# Fitting a minibinder to a putative pre-16S rRNA nuclease

The target was a putative pre-16S rRNA nuclease from Candidatus Falkowbacteria.

Target sequence: MNILGLDWGKAKIGIALGSDETKIASPILILENNGEWLDRLKRIIVSEMIGIVVIGKPVSLKGDESMSHEFEYFVRQVKKLGKKIVFEDERLSTKLAQGLMRDFKKTKRAQDDDVAATVILQSYLDKL

Starting binder: QRRLSERALRELRRSVGHFKRFLRGAPGYEEIVRDIRRALDEVERLAAAGSSGAFDAIRRLKYLMRYYFFEAAAERR

The predicted pose of the binder on its target:
Amino acid sequence: MNILGLDWGKAKIGIALGSDETKIASPILILENNGEWLDRLKRIIVSEMIGIVVIGKPVSLKGDESMSHEFEYFVRQVKKLGKKIVFEDERLSTKLAQGLMRDFKKTKRAQDDDVAATVILQSYLDKL
Amino acid sequence: QRRLSERALRELRRSVGHFKRFLRGAPGYEEIVRDIRRALDEVERLAAAGSSGAFDAIRRLKYLMRYYFFEAAAERR
Repeated sequence: MNILGLDWGKAKIGIALGSDETKIASPILILENNGEWLDRLKRIIVSEMIGIVVIGKPVSLKGDESMSHEFEYFVRQVKKLGKKIVFEDERLSTKLAQGLMRDFKKTKRAQDDDVAATVILQSYLDKL
Repeated sequence: QRRLSERALRELRRSVGHFKRFLRGAPGYEEIVRDIRRALDEVERLAAAGSSGAFDAIRRLKYLMRYYFFEAAAERR
């Protein structure tokens, strides 16, 4: 079963792909968070035969109420695609991945969103 | 007991392809790709033989790709 990892941000959405058979996550692309991302995500879900979507949950980490509303809207849109959604807390990754994730969050750039999605998805796959 | 499926092999090849695209331009790219290719070839050889060793070879490939992934991500900063 193929599994998608998503790293939501205000400007960008990072996307990673993996499977429960190989349990290897890899970065595949970054989408602009601009109202067209849902249609592109839908096409990926169909073409890759995705069964599960793993979403990194930033809210549980910070208690940031201002981001909570935008993230909730994002999740509601993803739910329309009809796939099982699993939330992964970025802080539950391996010690090595946590170090890299911390550095990415401090200096995160647009090209780093697919890396973040990969770490999130890999953390989920490692628990299987 | 359990064998690696053809579907799993196709997905693994695609994952390697995504990694190679991500790693393009990194210092030592040619050697990194060669290392990953060798590890993938071992998975395919063991899978074709029906060997349960294919699962251990996937684990080694996964570790190798994860190592290079984080190294390359650190260098992009």

All structures and changes in binding described here were computed predictions, not laboratory measurements.

## The tail and the helix faces

The first variant changed the binder's alanine 73 to isoleucine and arginine 77 to histidine. Ala73, on helix 3, lay against the target's Phe104 and Val115, while Arg77, in the tail, grazed its Arg109. Predicted affinity held steady, so the starting design remained the reference for comparison. Ile73 kept the same partners, and His77 hydrogen-bonded to target Thr107 without evident benefit.

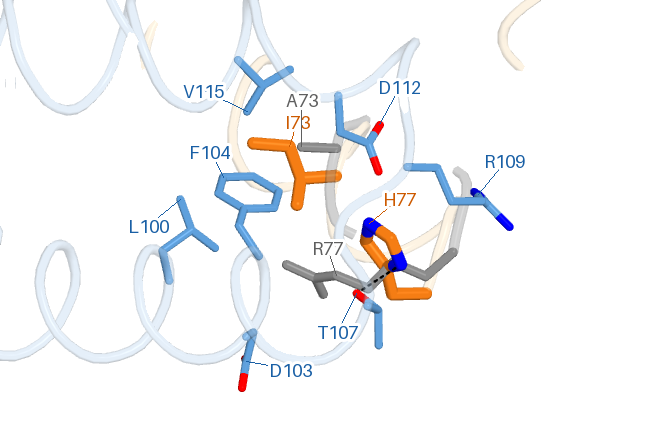
Alanine 73 to isoleucine and arginine 77 to histidine, with old side chains gray, new ones orange, and target residues including Phe104, Thr107 and Val115 blue. These views use one predicted model apiece and draw its polar contacts as dashes; the text follows the consensus of the predictions, so the two can differ.

On helix 1, mutating glutamate 11 to phenylalanine replaced an acid that hydrogen-bonded to target Ser19 and sat near the like-charged target Glu21. The modelled interaction was about as strong as before. The ring rested on the target's Asn2, Leu17, Gly18 and Ser19, perhaps offsetting hydrogen bonds lost here and elsewhere.

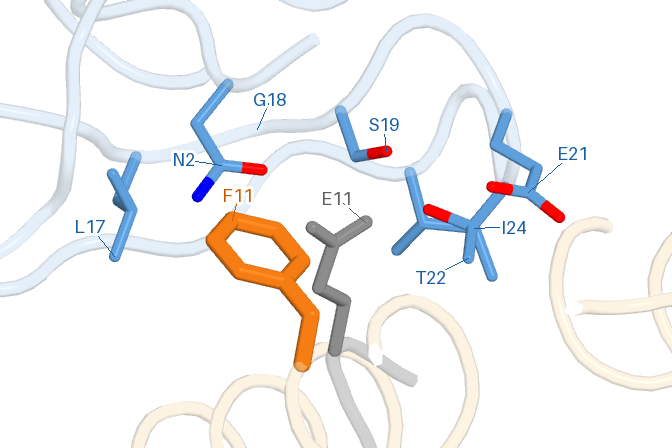
Glutamate 11 to phenylalanine, beside target Asn2, Leu17, Ser19 and Glu21.

Isoleucine 58 to leucine altered a helix 3 residue that only brushed the target's Thr22 and Ile24. Predicted affinity rose, and this variant became the reference. Leu58 itself hardly reached Ile24, but binder Arg7 now met target Glu21, and binder Lys62 moved its hydrogen bond from the backbone of target Lys23 to that of Thr22. The benefit may have been indirect, through how the helices settled.

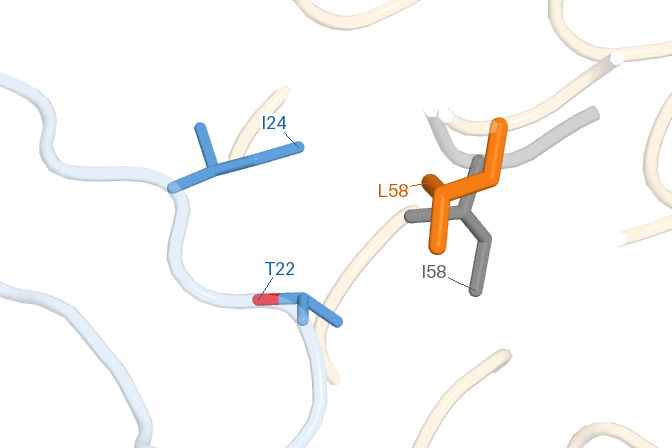
Isoleucine 58 to leucine, near target Thr22 and Ile24.

## Along helix 3

The next variant combined lysine 62 to isoleucine with phenylalanine 70 to serine. Besides its backbone hydrogen bond, Lys62 leaned on target Ile24, and Phe70 covered target Leu100 and Val119. The pair came out far behind in the prediction, and the binder could not be placed reliably. Losing either the hydrogen-bonding amine or the hydrophobic ring could have been responsible.

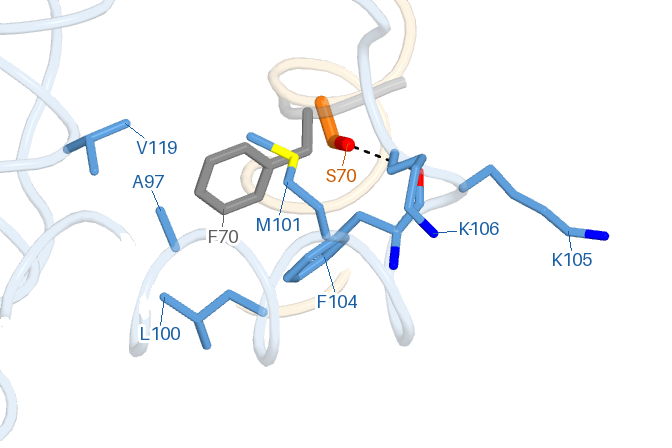
Phenylalanine 70 to serine, with target Leu100, Phe104 and Val119.

Alanine 74 to tryptophan put a large ring at a position with no consistent target contact. Predicted affinity was essentially unchanged. Trp74 reached target Lys105, while binder Arg66 lost touch with target Leu96, so gains and losses may have cancelled.

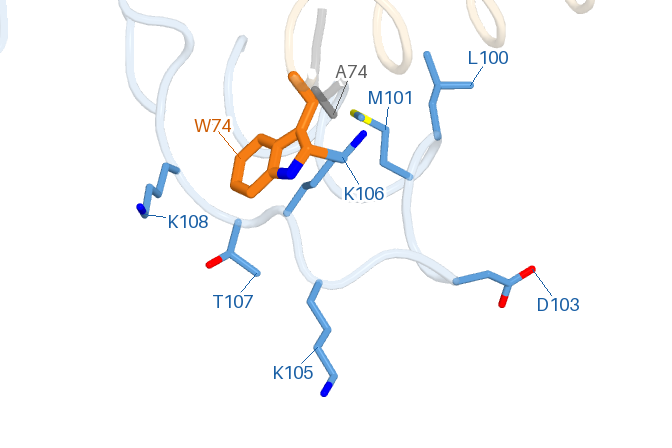
Alanine 74 to tryptophan, near target Leu100, Lys105 and Thr107.

Alanine 73 to methionine lengthened a side chain that, in this reference, sat against target Val115. The modelled interaction got weaker. Met73 touched target Phe104 as well as Val115, so its contacts did not explain the decline, particularly since isoleucine had been tolerated in the earlier pair.

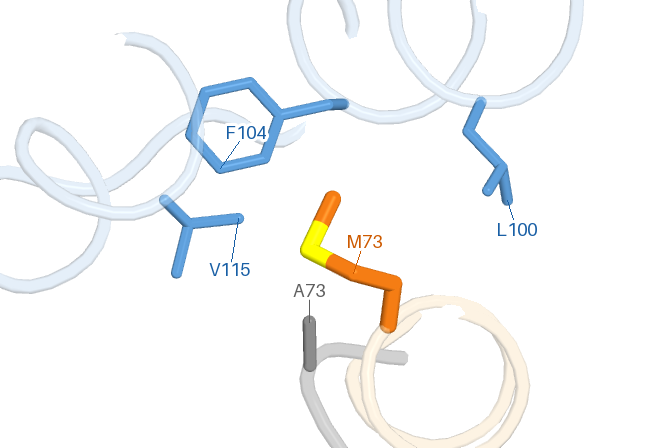
Alanine 73 to methionine, with target Leu100, Phe104 and Val115.

## Rings against the target's strands

Histidine 18 to alanine removed a helix 1 ring that rested on target Ile28. Predicted affinity fell. Ala18 only skimmed the target's Ser26, Pro27 and Ile28, suggesting that a methyl group was too short to cover this stretch of strand.

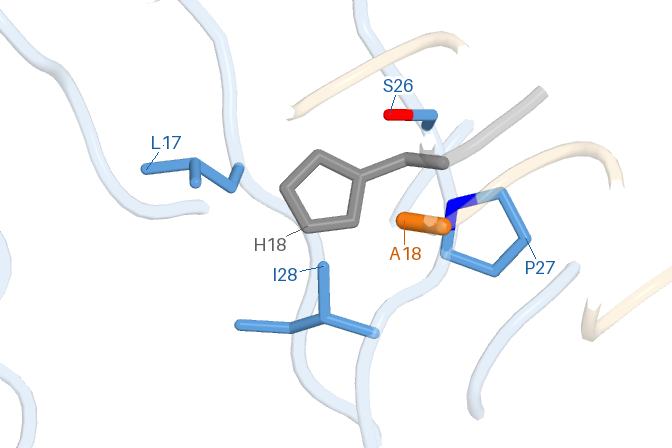
Histidine 18 to alanine, opposite target Ser26, Pro27 and Ile28.

Phenylalanine 69 to tyrosine added a hydroxyl to a helix 3 ring nestled among the target's Pro27, Val115 and Thr118. The modelled interaction became much weaker, with no dependable bound arrangement. This largely nonpolar site probably lacked either room or a hydrogen-bond partner for the hydroxyl.

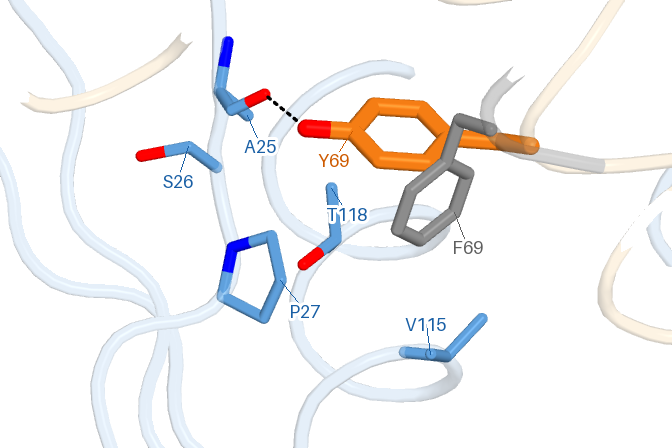
Phenylalanine 69 to tyrosine, among target Pro27, Val115 and Thr118.

## Opposite the target's Glu48

On helix 1, arginine 14 to tryptophan replaced the binder's salt-bridge partner for target Glu48. This variant came out behind in the prediction. Trp14 lay against target Leu17 and Glu48, but a neutral ring apparently could not make up for the lost charge pair.

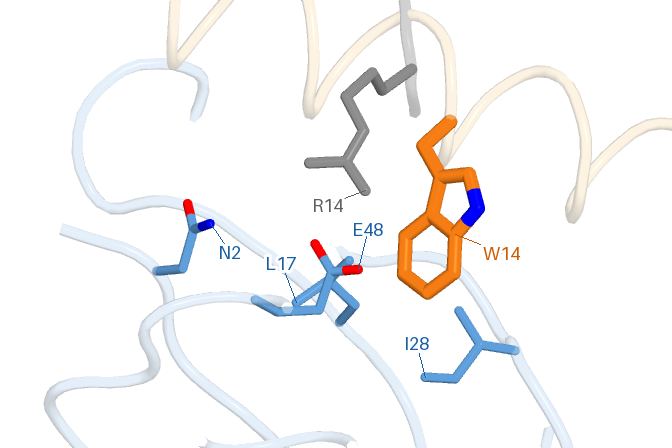
Arginine 14 to tryptophan, beside target Leu17 and Glu48.

Arginine 14 to alanine was then paired with serine 15 to glutamate, changing both the bridging residue and a neighbor in light contact with target Ile24 and Ser26. Predicted affinity fell steeply, and no trustworthy complex emerged. The missing bridge, a bulkier acid crowded against the strand, or both could have been the cause.

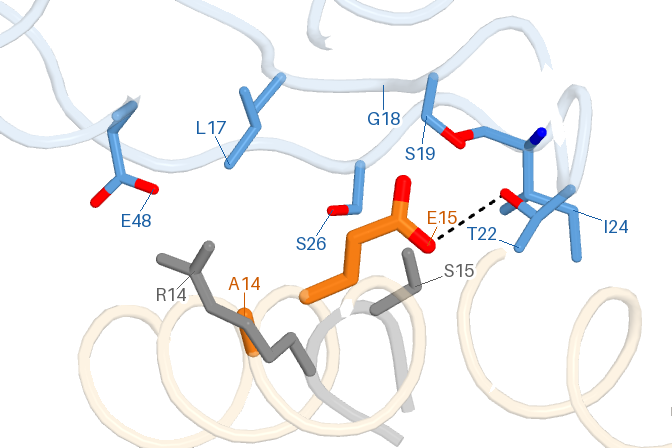
Arginine 14 to alanine and serine 15 to glutamate, with target Ile24, Ser26 and Glu48.

Arginine 14 to lysine offered target Glu48 a different positive side chain. The modelled interaction got stronger, and Lys14 joined Leu58 in the reference. The salt bridge survived, binder Ala8 regained contact with target Glu21, and binder Lys62 returned to the backbone of target Lys23. The shorter lysine may have preserved the charge pair while letting helix 1 sit more comfortably.

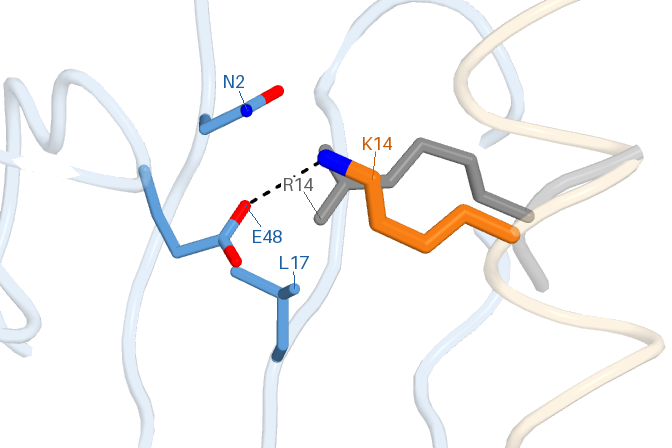
Arginine 14 to lysine, near target Asn2, Leu17 and Glu48.

## Charged and nonpolar sites on both helices

Phenylalanine 70 to arginine came together with alanine 74 to glutamine. In the new reference, Phe70 contacted target Phe104 and Val119, and Ala74 just reached target Thr107. Predicted affinity dropped. Arg70 lay on target Leu100 instead, which Gln74 grazed. A charge plausibly suited this hydrophobic patch poorly, though neither mutation was tested alone.

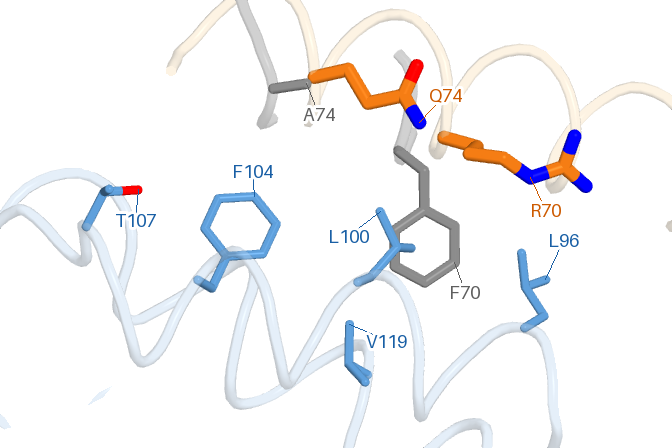
Phenylalanine 70 to arginine and alanine 74 to glutamine, with target Leu100, Phe104 and Val119.

Another variant joined leucine 12 to tyrosine with arginine 66 to lysine. Leu12 lightly touched target Thr22 and Ile24, while Arg66 ran along target Gln122 and formed a salt bridge with target Asp126. The prediction put this variant far behind and gave it no reliable position on the target. Tyrosine may have been too bulky, or lysine a poor substitute; the effects could not be separated.

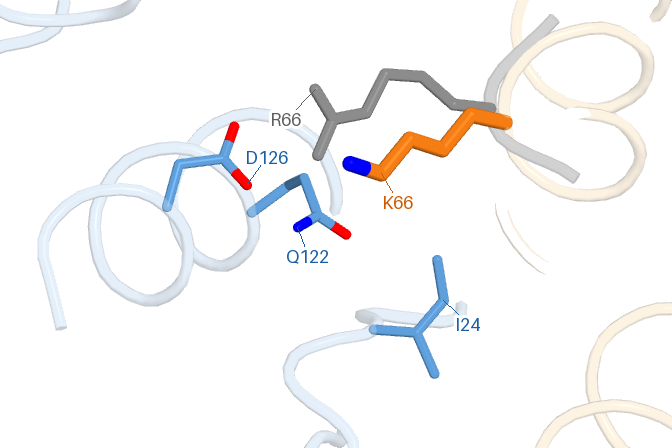
Arginine 66 to lysine, near target Ile24, Gln122 and Asp126.

At the end of helix 3, arginine 76 to methionine changed a residue that touched target Gln111 and paired with the charge of target Asp112. The modelled interaction weakened. Met76 met target Arg109 instead, probably a poor exchange for the salt bridge.

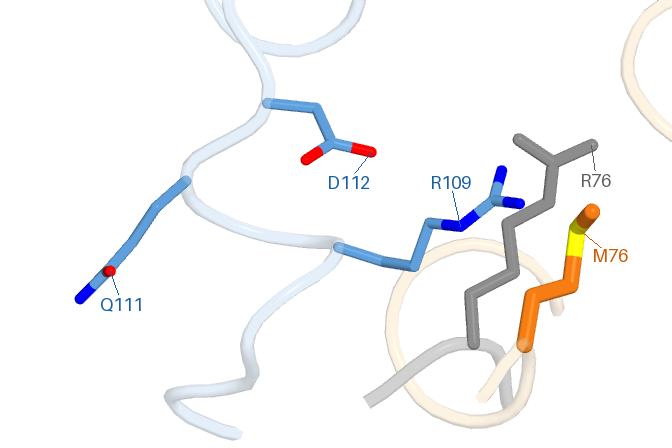
Arginine 76 to methionine, beside target Arg109, Gln111 and Asp112.

Glutamate 11 to aspartate was combined with arginine 66 to methionine. Glu11 was then hydrogen-bonded to the target's Asn2, against its Ser19 and near its like-charged Glu48; Arg66 still engaged target Gln122 and Asp126. Predicted affinity rose sharply, and both mutations entered the reference.

Asp11 hydrogen-bonded to Ser19. Met66 gave up the salt bridge but lay against target Leu96 and Gln122, and binder His18 and Phe19 gained contact with target Leu17 and Ile24, respectively. Either less repulsion at position 11 or better nonpolar packing at 66 could have helped.

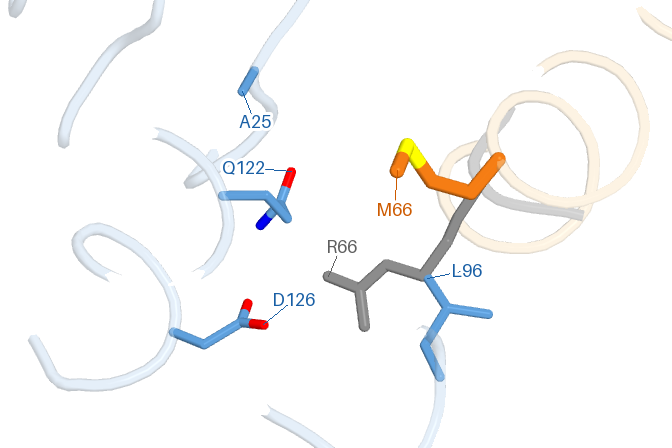
Arginine 66 to methionine, with target Leu96, Gln122 and Asp126.

Next came phenylalanine 19 to tyrosine with phenylalanine 70 to leucine. Phe19 spanned the target strand from Ile24 to Pro27, and Phe70 sat on target Ala97, Leu100 and Val119. The variant finished level in the prediction and was not kept. Tyr19 hydrogen-bonded to the backbone of target Ala25, while Leu70 traded Val119 for target Met101 and Phe104. The hydroxyl may have been tolerated here because it found a partner.

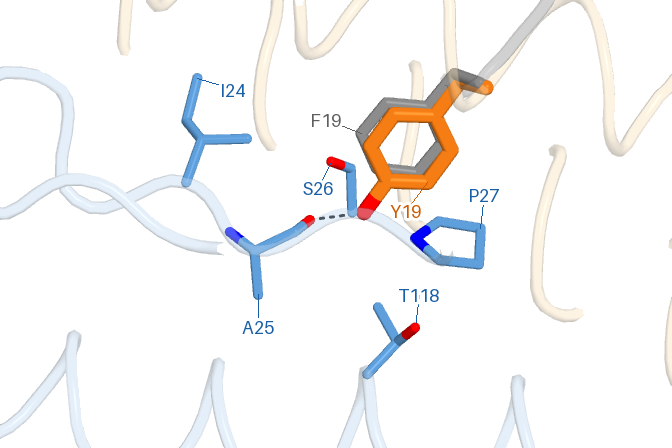
Phenylalanine 19 to tyrosine, along target Ile24, Ala25, Ser26 and Pro27.

Phenylalanine 70 to leucine was also tried on that same patch alongside aspartate 11 to glutamine, which replaced the acid bonded to target Ser19. Predicted affinity hardly moved. Gln11 touched Ser19 without the hydrogen bond, and Leu70 contacted target Leu100. Apparently neither the charge at 11 nor the aromatic ring at 70 was essential.

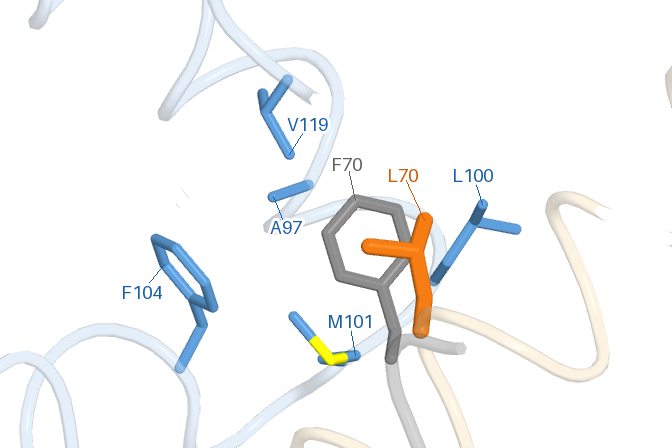
Phenylalanine 70 to leucine, facing target Ala97, Leu100 and Val119.

## The edges of the interface

Arginine 77 to glutamine altered the binder's tail, which now lay along the target's Thr107, Ala110 and Gln111 and hydrogen-bonded to the Ala110 backbone. The modelled interaction stayed much the same, and the reference stood. Gln77 bonded to the backbone of target Arg109 instead, suggesting that this loop could accept different polar partners.

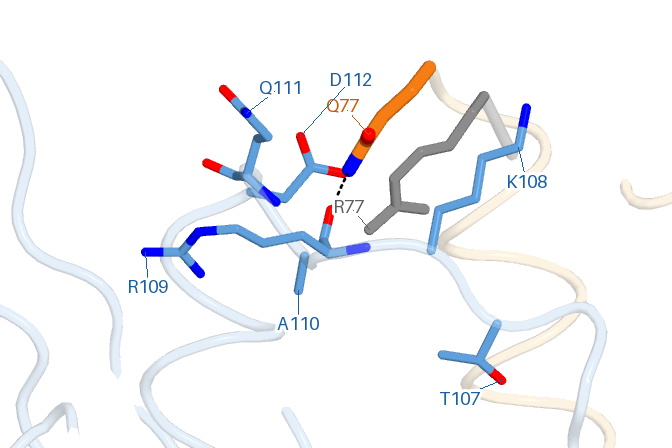
Arginine 77 to glutamine, near target Thr107, Arg109, Ala110 and Gln111.

Aspartate 11 to glutamate restored the original side chain in place of the one hydrogen-bonded to target Ser19. The prediction showed no clear difference, so Asp11 stayed. Glu11 bonded to target Asn2 and still touched Ser19. Because this variant retained Met66, it pointed to methionine as the main source of the earlier large gain.

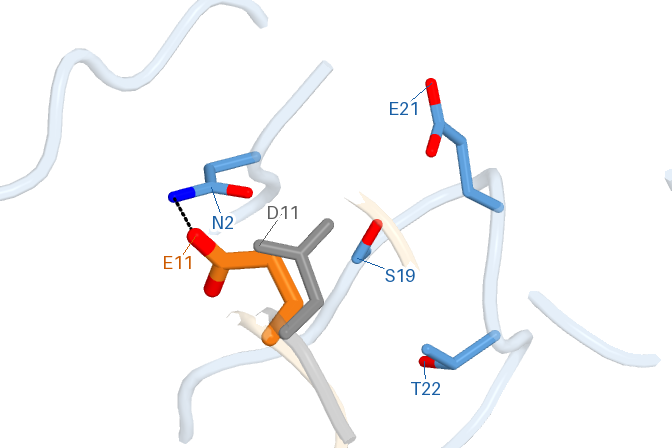
Aspartate 11 to glutamate, beside target Asn2, Ser19 and Glu21.

## The whole interface

The best design came out far ahead of the start in the prediction. It carried isoleucine 58 to leucine, arginine 14 to lysine, glutamate 11 to aspartate and arginine 66 to methionine.

Final binder: QRRLSERALRDLRKSVGHFKRFLRGAPGYEEIVRDIRRALDEVERLAAAGSSGAFDALRRLKYLMMYYFFEAAAERR

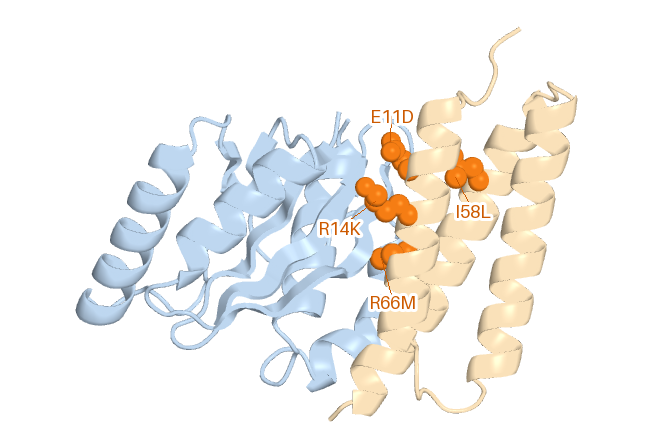
The final complex, with the target pale blue, the binder pale orange and side chains that differ from the start as orange spheres.

On the binder's helix 3, the predictions favored a largely nonpolar face: phenylalanine at 69 against target Pro27, Val115 and Thr118, methionine at 66 reaching target Leu96, and phenylalanine or leucine at 70 over target Leu100. Leucine was preferred to isoleucine at 58, and alanine sufficed at 73 and 74. On helix 1, they favored histidine over alanine at 18 and accepted phenylalanine or tyrosine at 19. Binder Phe22 also covered target Pro27 and Val115, but was never varied.

Positive charge was favored at specific binder sites, with lysine at 14 for target Glu48 and arginine at 76 for target Asp112, whereas positions 11 and 77 were permissive. The predictions argued against tyrosine at 69, methionine at 73, and giving up either of those salt bridges. Less certainly, since they appeared only in pairs, they also disfavored serine or arginine at 70, isoleucine at 62, glutamate at 15, and tyrosine at 12 combined with lysine at 66.